# Mutating a nanobody against a DUF2057 domain

A glutamate on an exposed β-strand stands out in this site, its negative charge close to a patch of leucine, isoleucine and valine. It belongs to the target, a DUF2057 domain-containing protein from Gammaproteobacteria. All structures and binding outcomes here are computational predictions, and none has been measured experimentally.

Target sequence: MKKLGMLLLSLVAFGASAAENLQLDLNLYLNNQLVKTHVVKTEEDKTQTVTADDILKFDVTPTLDEQIVTLTSALYKFENGSYNKFQEPKLMVNLNEPATIEVGTEGVEVYRIEITASKI

Starting nanobody: EVQLVESGGGLVQPGGSLRLSCTASGMHGSRYIMGWYRQAPGNQRELAATISSDGGTEYADSVKGRFTISRDKNTVYLQMNSLKPEDTAVYYCHLKLFLPGNLRIHYWGQGTQVTVSS

Modelled complex:
């Protein structure tokens, strides 16, 4: 006469993993002249934007797997009053090892991004 | 994408030999320049030897005649002969990859210790 409802709610507790805290150290250059230095603390999979006003915008999203960081990025040049995407570099680098992205023609116009990712 | 795997290095007596190797995966036939730079304690990182995907080589004057760089597909080798104490340094594999759209990416390895001492 009594229905005993055996509803077992299996509550899978998510073990809270602290997201890794990353630091990105960036130097942005135009024709070998430093135009922006930026240091940012971030998490994996979070896009960071660095702008050298009226020159260059750089978006980068880090993904960490052990000691390897995948950097998924986009480069925008400032032309005619706006930032226009012109490259989407993707690279895998070791933590604490600097990487360099260069775009353009030597002797004409070269954008250079130096980036290092580290754990904090 | 691209990863560098370094091997070789170690401790050797003066006059000895070592062979370094560095493999770059994920290049997919792109043009490249690949090789080693070295850094002794208290010094700046300096070129030792490079080779391009079309076979061109460059050597620092201090290693000419003793070091030979070569490649087999995506692996470069540095044969280091007649080693001297002044060759003691961390040797970093370096890759300059040339991509469409005038894009170039520089990759560095983690470094390999070479120690030349009695």
């Amino acid at each position: 006469m009594k229905k005993l409802g055996m509803l077992l709610l299996s509550l899978v507790a998510f073990g809270a993993s602290a997201a890794e805290n990353l630091q990105l150290d960036l130097n942005l250059y135009l024709n070998n002249q430093l135009v922006k230095t930026h240091v940012v603390k971030t998490e994996e999979d979070k896009t960071q934007t660095v702008t050298a006003d009226d020159i260059l915008k750089f978006d980068v999203t880090p993904t960490l797997d052990e000691q390897i960081v995948t950097l998924t990025s986009a480069l925008y040049k400032f032309e005619n009053g706006s930032y226009n995407k012109f490259q989407e570099p993707k690279l895998m680098v070791n933590l604490n090892e600097p990487a360099t992205i260069e775009v353009g023609t030597e002797g004409v116009e070269v954008y250079r991004i130096e980036i290092t990712a580290s754990k904090i | 994408e691209v990863q560098l795997v370094e091997s070789g290095g170690g401790l050797v007596q003066p006059g000895g030999s070592l062979r370094l190797s560095c493999t770059a995966s994920g290049m997919h036939g792109s043009r490249y320049i690949m090789g080693w730079y070295r850094q002794a304690p208290g010094n700046q990182r300096e070129l030792a030897a490079t080779i391009s995907s079309d076979g061109g080589t460059e050597y620092a004057d201090s290693v000419k005649g003793r070091f030979t760089i070569s490649r087999d597909k995506n692996t470069v080798y540095l044969q280091m002969n007649s080693l001297k104490p002044e060759d003691t340094a961390v040797y970093y594999c370096h890759l300059k990859l040339f991509l469409p759209g005038n894009l170039r990416i520089h990759y560095w390895g983690q470094g390999t210790q070479v120690t030349v001492s009695s």

Residues are numbered sequentially, without an antibody numbering scheme. In the model, the nanobody binds mainly through CDR3, its third hypervariable loop, whose backbone pairs with target Thr100, Glu102 and Gly104. Each round mutates the baseline, the best design so far.

## Round 1: Tyr107Asp

Given Tyr107Asp, the nanobody is predicted to bind better. The CDR3 tyrosine packs on target Leu91 and Val93, whereas aspartate only grazes target Met92 and Val93.

The gains appear in the nanobody framework: Glu1 and Arg45 form salt bridges with target Lys90 and Glu97, respectively, and Trp108 makes a hydrogen bond to target Asn94 through its backbone. Removing the ring may let the framework settle closer. This variant becomes the baseline.

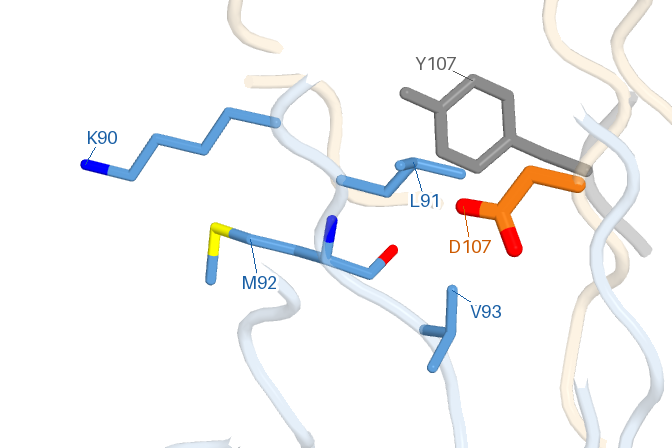
Tyr107Asp near target Leu91, Met92 and Val93, with the old side chain gray, the new one orange and target residues blue. Dashes in these pictures mark polar contacts in a single prediction; only those that persist from model to model count as bonds in the text.

## Round 2: Leu103Phe

Leu103Phe brings a large predicted loss of affinity. Leucine, in CDR3, rests on target Gln87 and Pro89, and phenylalanine adds target Ile101 and Val103. However, nanobody Gly101 loses its backbone hydrogen bond to target Gln87. The ring may displace the loop, so touching more residues need not mean fitting better.

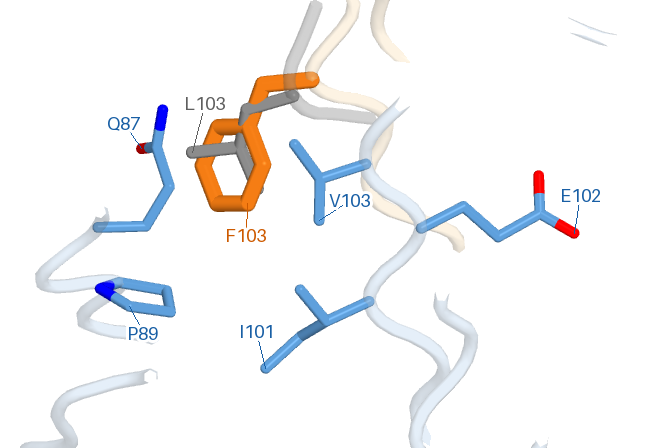
Leu103Phe among target Gln87, Pro89, Ile101 and Val103.

## Round 3: Gly101Leu + Asp107Lys

Gly101Leu + Asp107Lys: a much worse binder, as modeled. Leucine keeps glycine's backbone bond to target Gln87, and lysine, unlike aspartate, hydrogen-bonds to the backbone of target Met92. These contacts do not explain the drop, and neither mutation can be blamed individually.

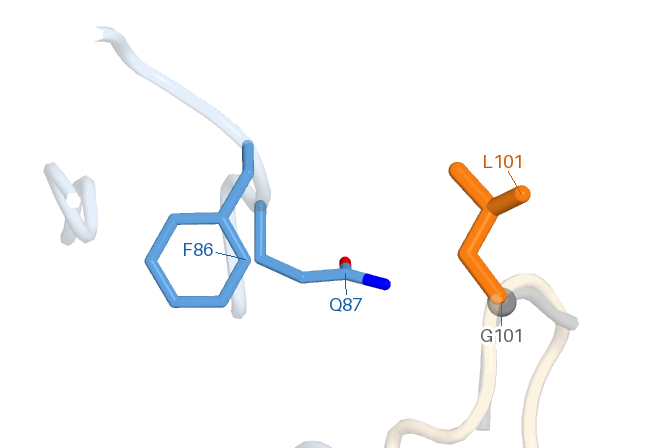
Gly101Leu beside target Phe86 and Gln87.

## Round 4: Leu103Lys

By the model's reckoning, the Leu103Lys variant binds far more weakly than the baseline. It has no reliable placement on the target, so its contacts are unknown. A charged side chain plausibly suits the largely nonpolar spot by target Pro89 less well than leucine does.

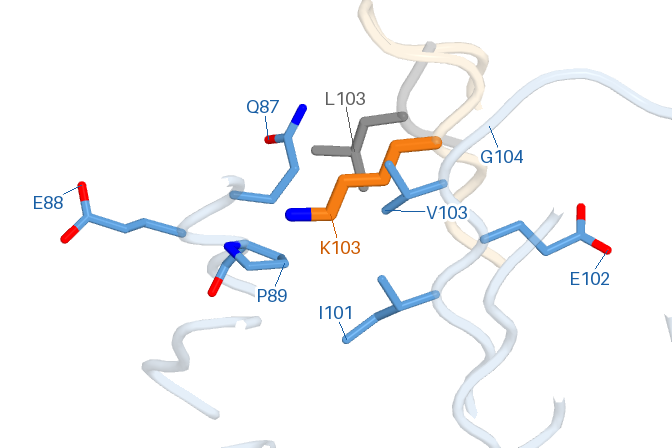
Leu103Lys overlaid on the baseline pose, near target Gln87, Pro89 and Val103.

## Round 5: Gly101Asn + Asn102Ser

With Gly101Asn + Asn102Ser, the nanobody is expected to bind about as well as before. Its residue 101 still bonds to target Gln87, and serine, like asparagine, packs and pairs with target Gly104. Both hydrogen bonds use the nanobody's backbone, which may explain the tolerance. A tie leaves the baseline in place.

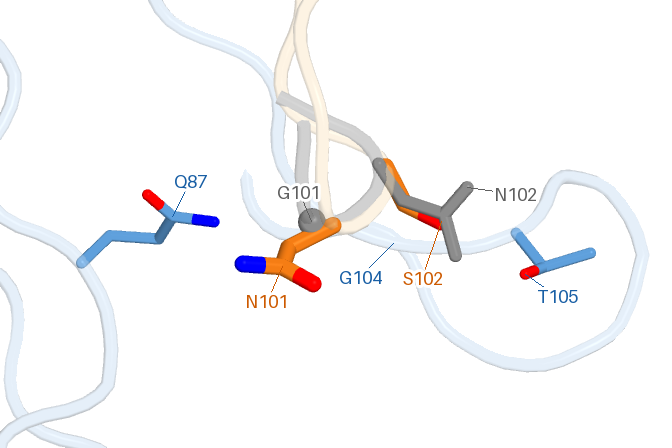
Gly101Asn + Asn102Ser beside target Gln87, Gly104 and Thr105.

## Round 6: Asn102Tyr + Arg104His

Asn102Tyr + Arg104His leads to a predicted loss of affinity. Tyrosine preserves asparagine's contacts with target Gly104. Arginine packs on target Glu102, forms a salt bridge with it and hydrogen-bonds to the backbone of target Gly104, while histidine retains only the backbone pairing with Glu102. Nanobody Ile105 also slips off target Leu91.

The shorter, mostly neutral histidine is the likelier cause, though this pair cannot establish that.

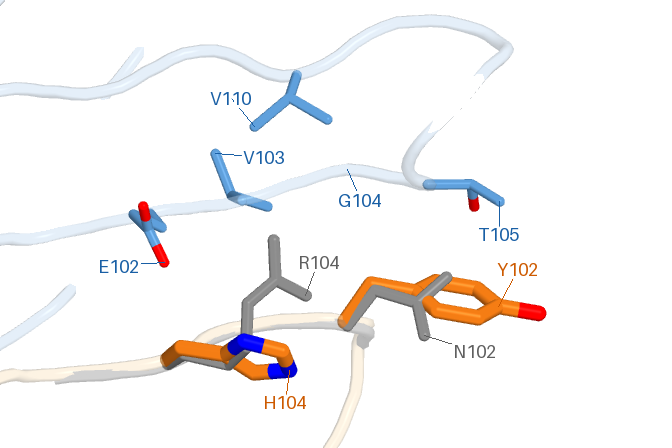
Asn102Tyr + Arg104His beside target Glu102, Gly104 and Thr105.

## Round 7: Pro100Met + Gly101Ala

Pro100Met + Gly101Ala: a far poorer binder in the prediction. In the baseline, proline only brushes target Gln87 and glycine bonds to it through the backbone. The variant cannot be placed with confidence. Proline restricts a backbone and glycine permits unusual turns, so either mutation could reshape CDR3.

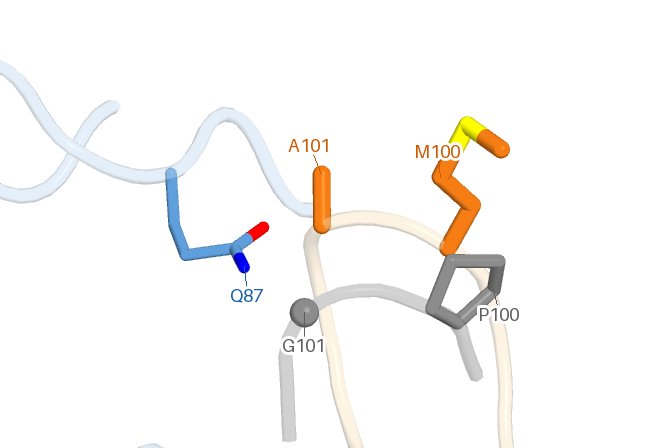
Pro100Met + Gly101Ala overlaid on the baseline pose, by target Gln87.

## Round 8: Gly101Ala

The model rates Gly101Ala alone about as good a binder as the baseline, which stays. The backbone bond to target Gln87 survives, although nanobody Leu103 loses its packing on target Pro89. This points to Pro100Met, alone or in combination, as the trouble in round 7.

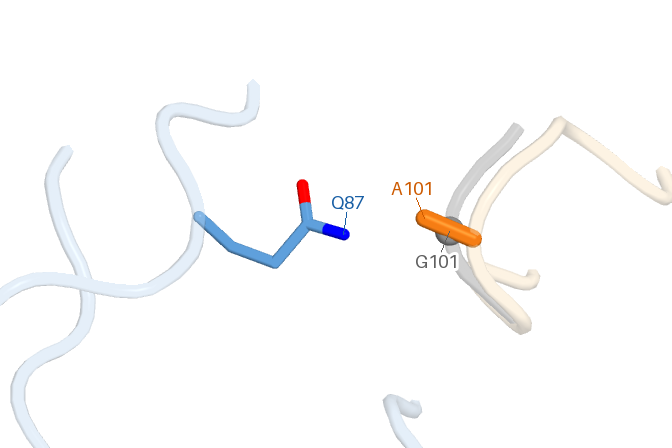
Gly101Ala next to target Gln87.

## Round 9: Arg104Ala

If the nanobody carries Arg104Ala, it is predicted to bind much worse. Alanine keeps the backbone pairing with target Glu102 but loses all of arginine's side-chain contacts. Nanobody Lys96 now forms a salt bridge with that glutamate and His106 packs on it, apparently without making up the difference.

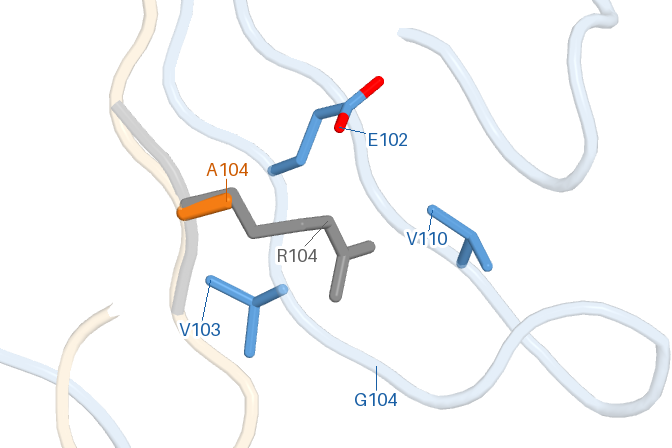
Arg104Ala facing target Glu102, Val103 and Gly104.

## Round 10: Ile105His

For Ile105His, predicted affinity falls steeply. Isoleucine, in CDR3, packs on target Leu91. Histidine touches both Leu91 and target Ile101, but nanobody Trp108 loses contact with target Pro98. A polar ring is probably a poor match for these hydrocarbon side chains.

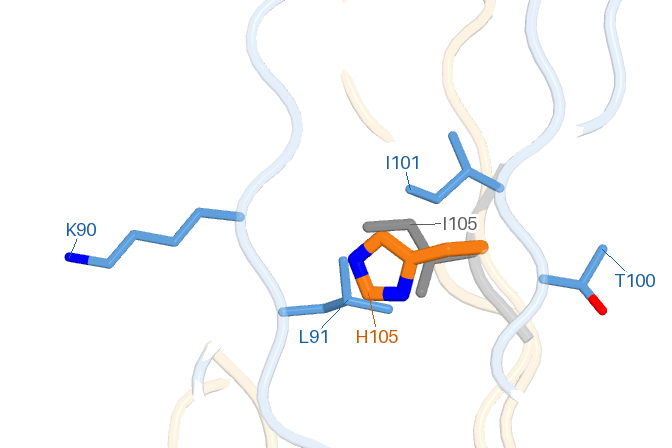
Ile105His against target Leu91 and Ile101.

## Round 11: Arg104Gly

Arg104Gly: a much weaker binder, as computed. As with alanine, only the backbone pairing with target Glu102 remains, and nanobody Lys96 and His106 make the same substitute contacts. The repeat suggests that backbone pairing is not enough at this position.

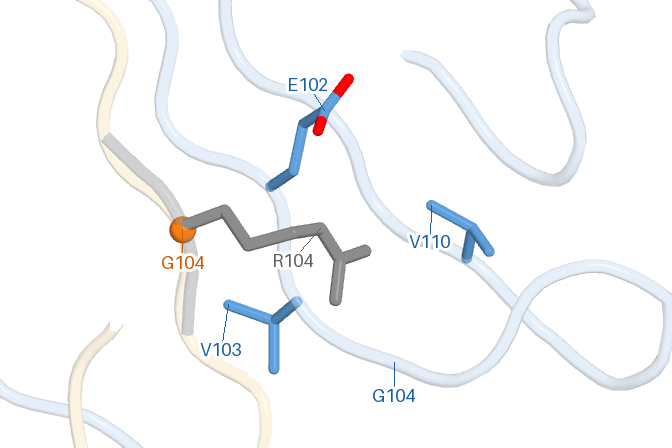
Arg104Gly opposite target Glu102 and Gly104.

## Round 12: Leu103Tyr + Arg104Asn

According to the model, Leu103Tyr + Arg104Asn binds far more weakly than the baseline. No trustworthy pose emerges. The pair replaces both the leucine on target Gln87 and Pro89 and the positive charge facing target Glu102. Earlier rounds make both mutations suspect, but their shares cannot be separated.

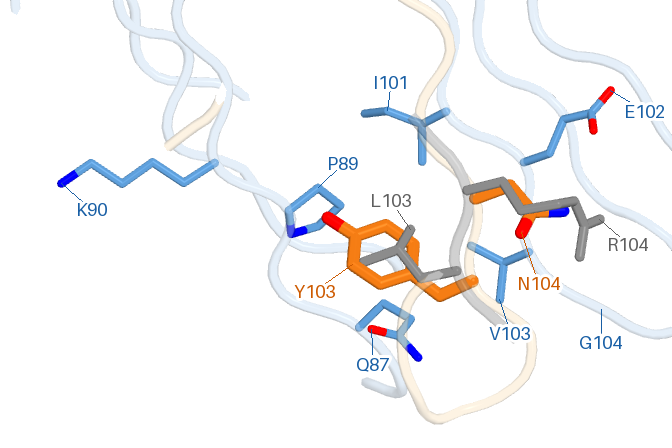
Leu103Tyr + Arg104Asn near target Gln87, Pro89 and Glu102.

## Round 13: Leu103His

Give the nanobody Leu103His and it is expected to bind far worse. Again the placement is too uncertain to read contacts. Taken with phenylalanine and lysine, this suggests that the space by target Gln87 and Pro89 suits a compact, nonpolar side chain without a ring.

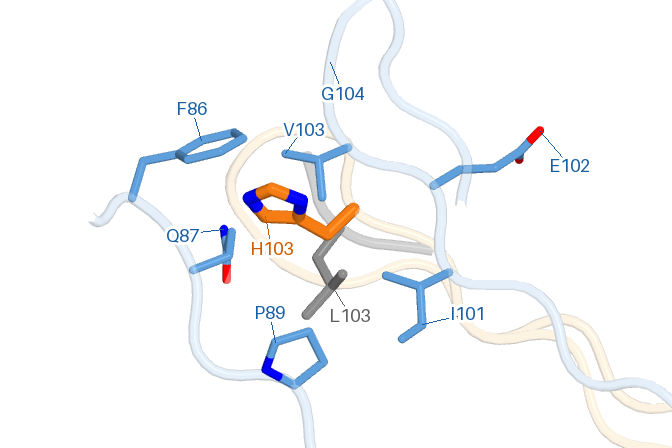
Leu103His overlaid on the baseline pose, near target Gln87, Pro89 and Ile101.

## Round 14: Arg104Leu

Arg104Leu yields a large predicted drop in affinity. Leucine keeps both packing and backbone pairing with target Glu102, but loses the salt bridge and the hydrogen bond to target Gly104. Nanobody Ile105 also leaves target Leu91. Bulk alone seems unable to replace arginine's charged, hydrogen-bonding tip.

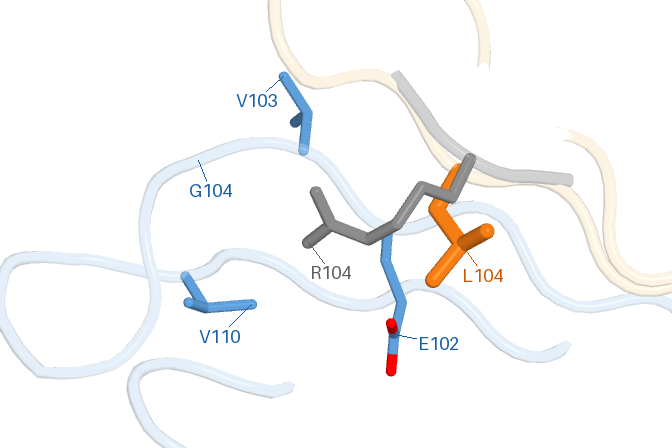
Arg104Leu beside target Glu102 and Gly104.

## Round 15: Ile105Leu + Asp107Val

Ile105Leu + Asp107Val: a better binder in the prediction. Leucine extends isoleucine's packing from target Leu91 to target Ile101, as histidine did, but with a nonpolar side chain. Valine lightly touches target Leu91 and Val93, where aspartate grazed Met92 and Val93. In the framework, nanobody Val2 gains a backbone pairing with target Met92.

A closer hydrophobic fit is a plausible reason, though neither mutation is tested alone. Both enter the baseline.

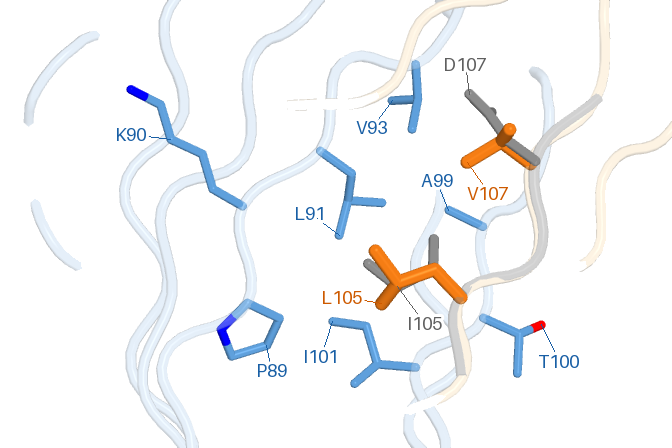
Ile105Leu + Asp107Val by target Leu91, Val93 and Ile101.

## Round 16: Asn102Lys

In the model's estimate, Asn102Lys binds about as well as the baseline. Lysine keeps the packing and backbone pairing with target Gly104, but lacks the hydrogen bond that asparagine now makes to target Thr105. That bond seems to matter little, and the baseline stays.

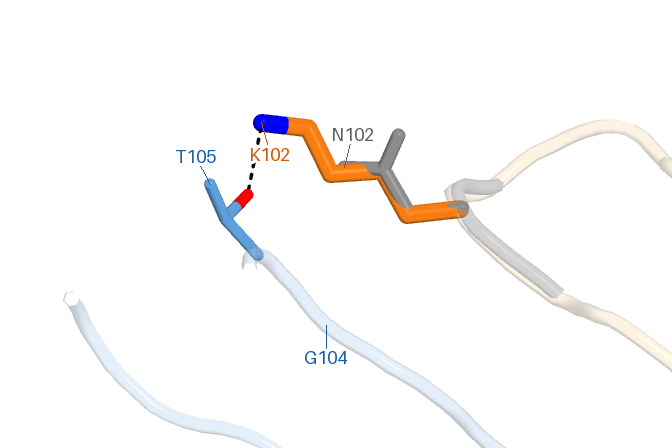
Asn102Lys next to target Gly104 and Thr105.

## The resulting design

The best design comes from round 15 and differs from the start by Ile105Leu + Tyr107Val. Its interface is modeled with confidence, and its predicted binding is far better than the starting nanobody's.

Final nanobody: EVQLVESGGGLVQPGGSLRLSCTASGMHGSRYIMGWYRQAPGNQRELAATISSDGGTEYADSVKGRFTISRDKNTVYLQMNSLKPEDTAVYYCHLKLFLPGNLRLHVWGQGTQVTVSS

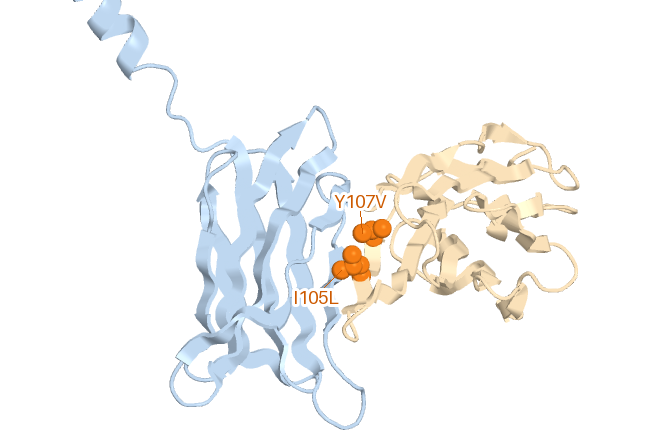
The whole final complex, with the target pale blue, the nanobody pale orange and the side chains changed from the start as orange spheres.

## What this target wants

The predictions favor a CDR3 whose backbone pairs with the target strand, through nanobody residues 102, 104 and 106 to target Gly104, Glu102 and Thr100, respectively. At nanobody position 104 they favor arginine, which both salt-bridges target Glu102 and reaches the backbone of target Gly104.

On either side, they favor leucine: at nanobody position 103 against target Gln87, and at 105 against target Leu91 and Ile101. A small residue at nanobody position 107 accompanies added framework contacts, with Val2 at target Met92, Arg45 at target Glu97 and Trp108 at target Asn94. Nanobody positions 101 and 102 bond mainly through their backbones and tolerate several side chains, while Pro100 is probably best kept.

The predictions argue against rings or charge at nanobody position 103, histidine at 105, and replacing Arg104, even when the replacement creates new contacts.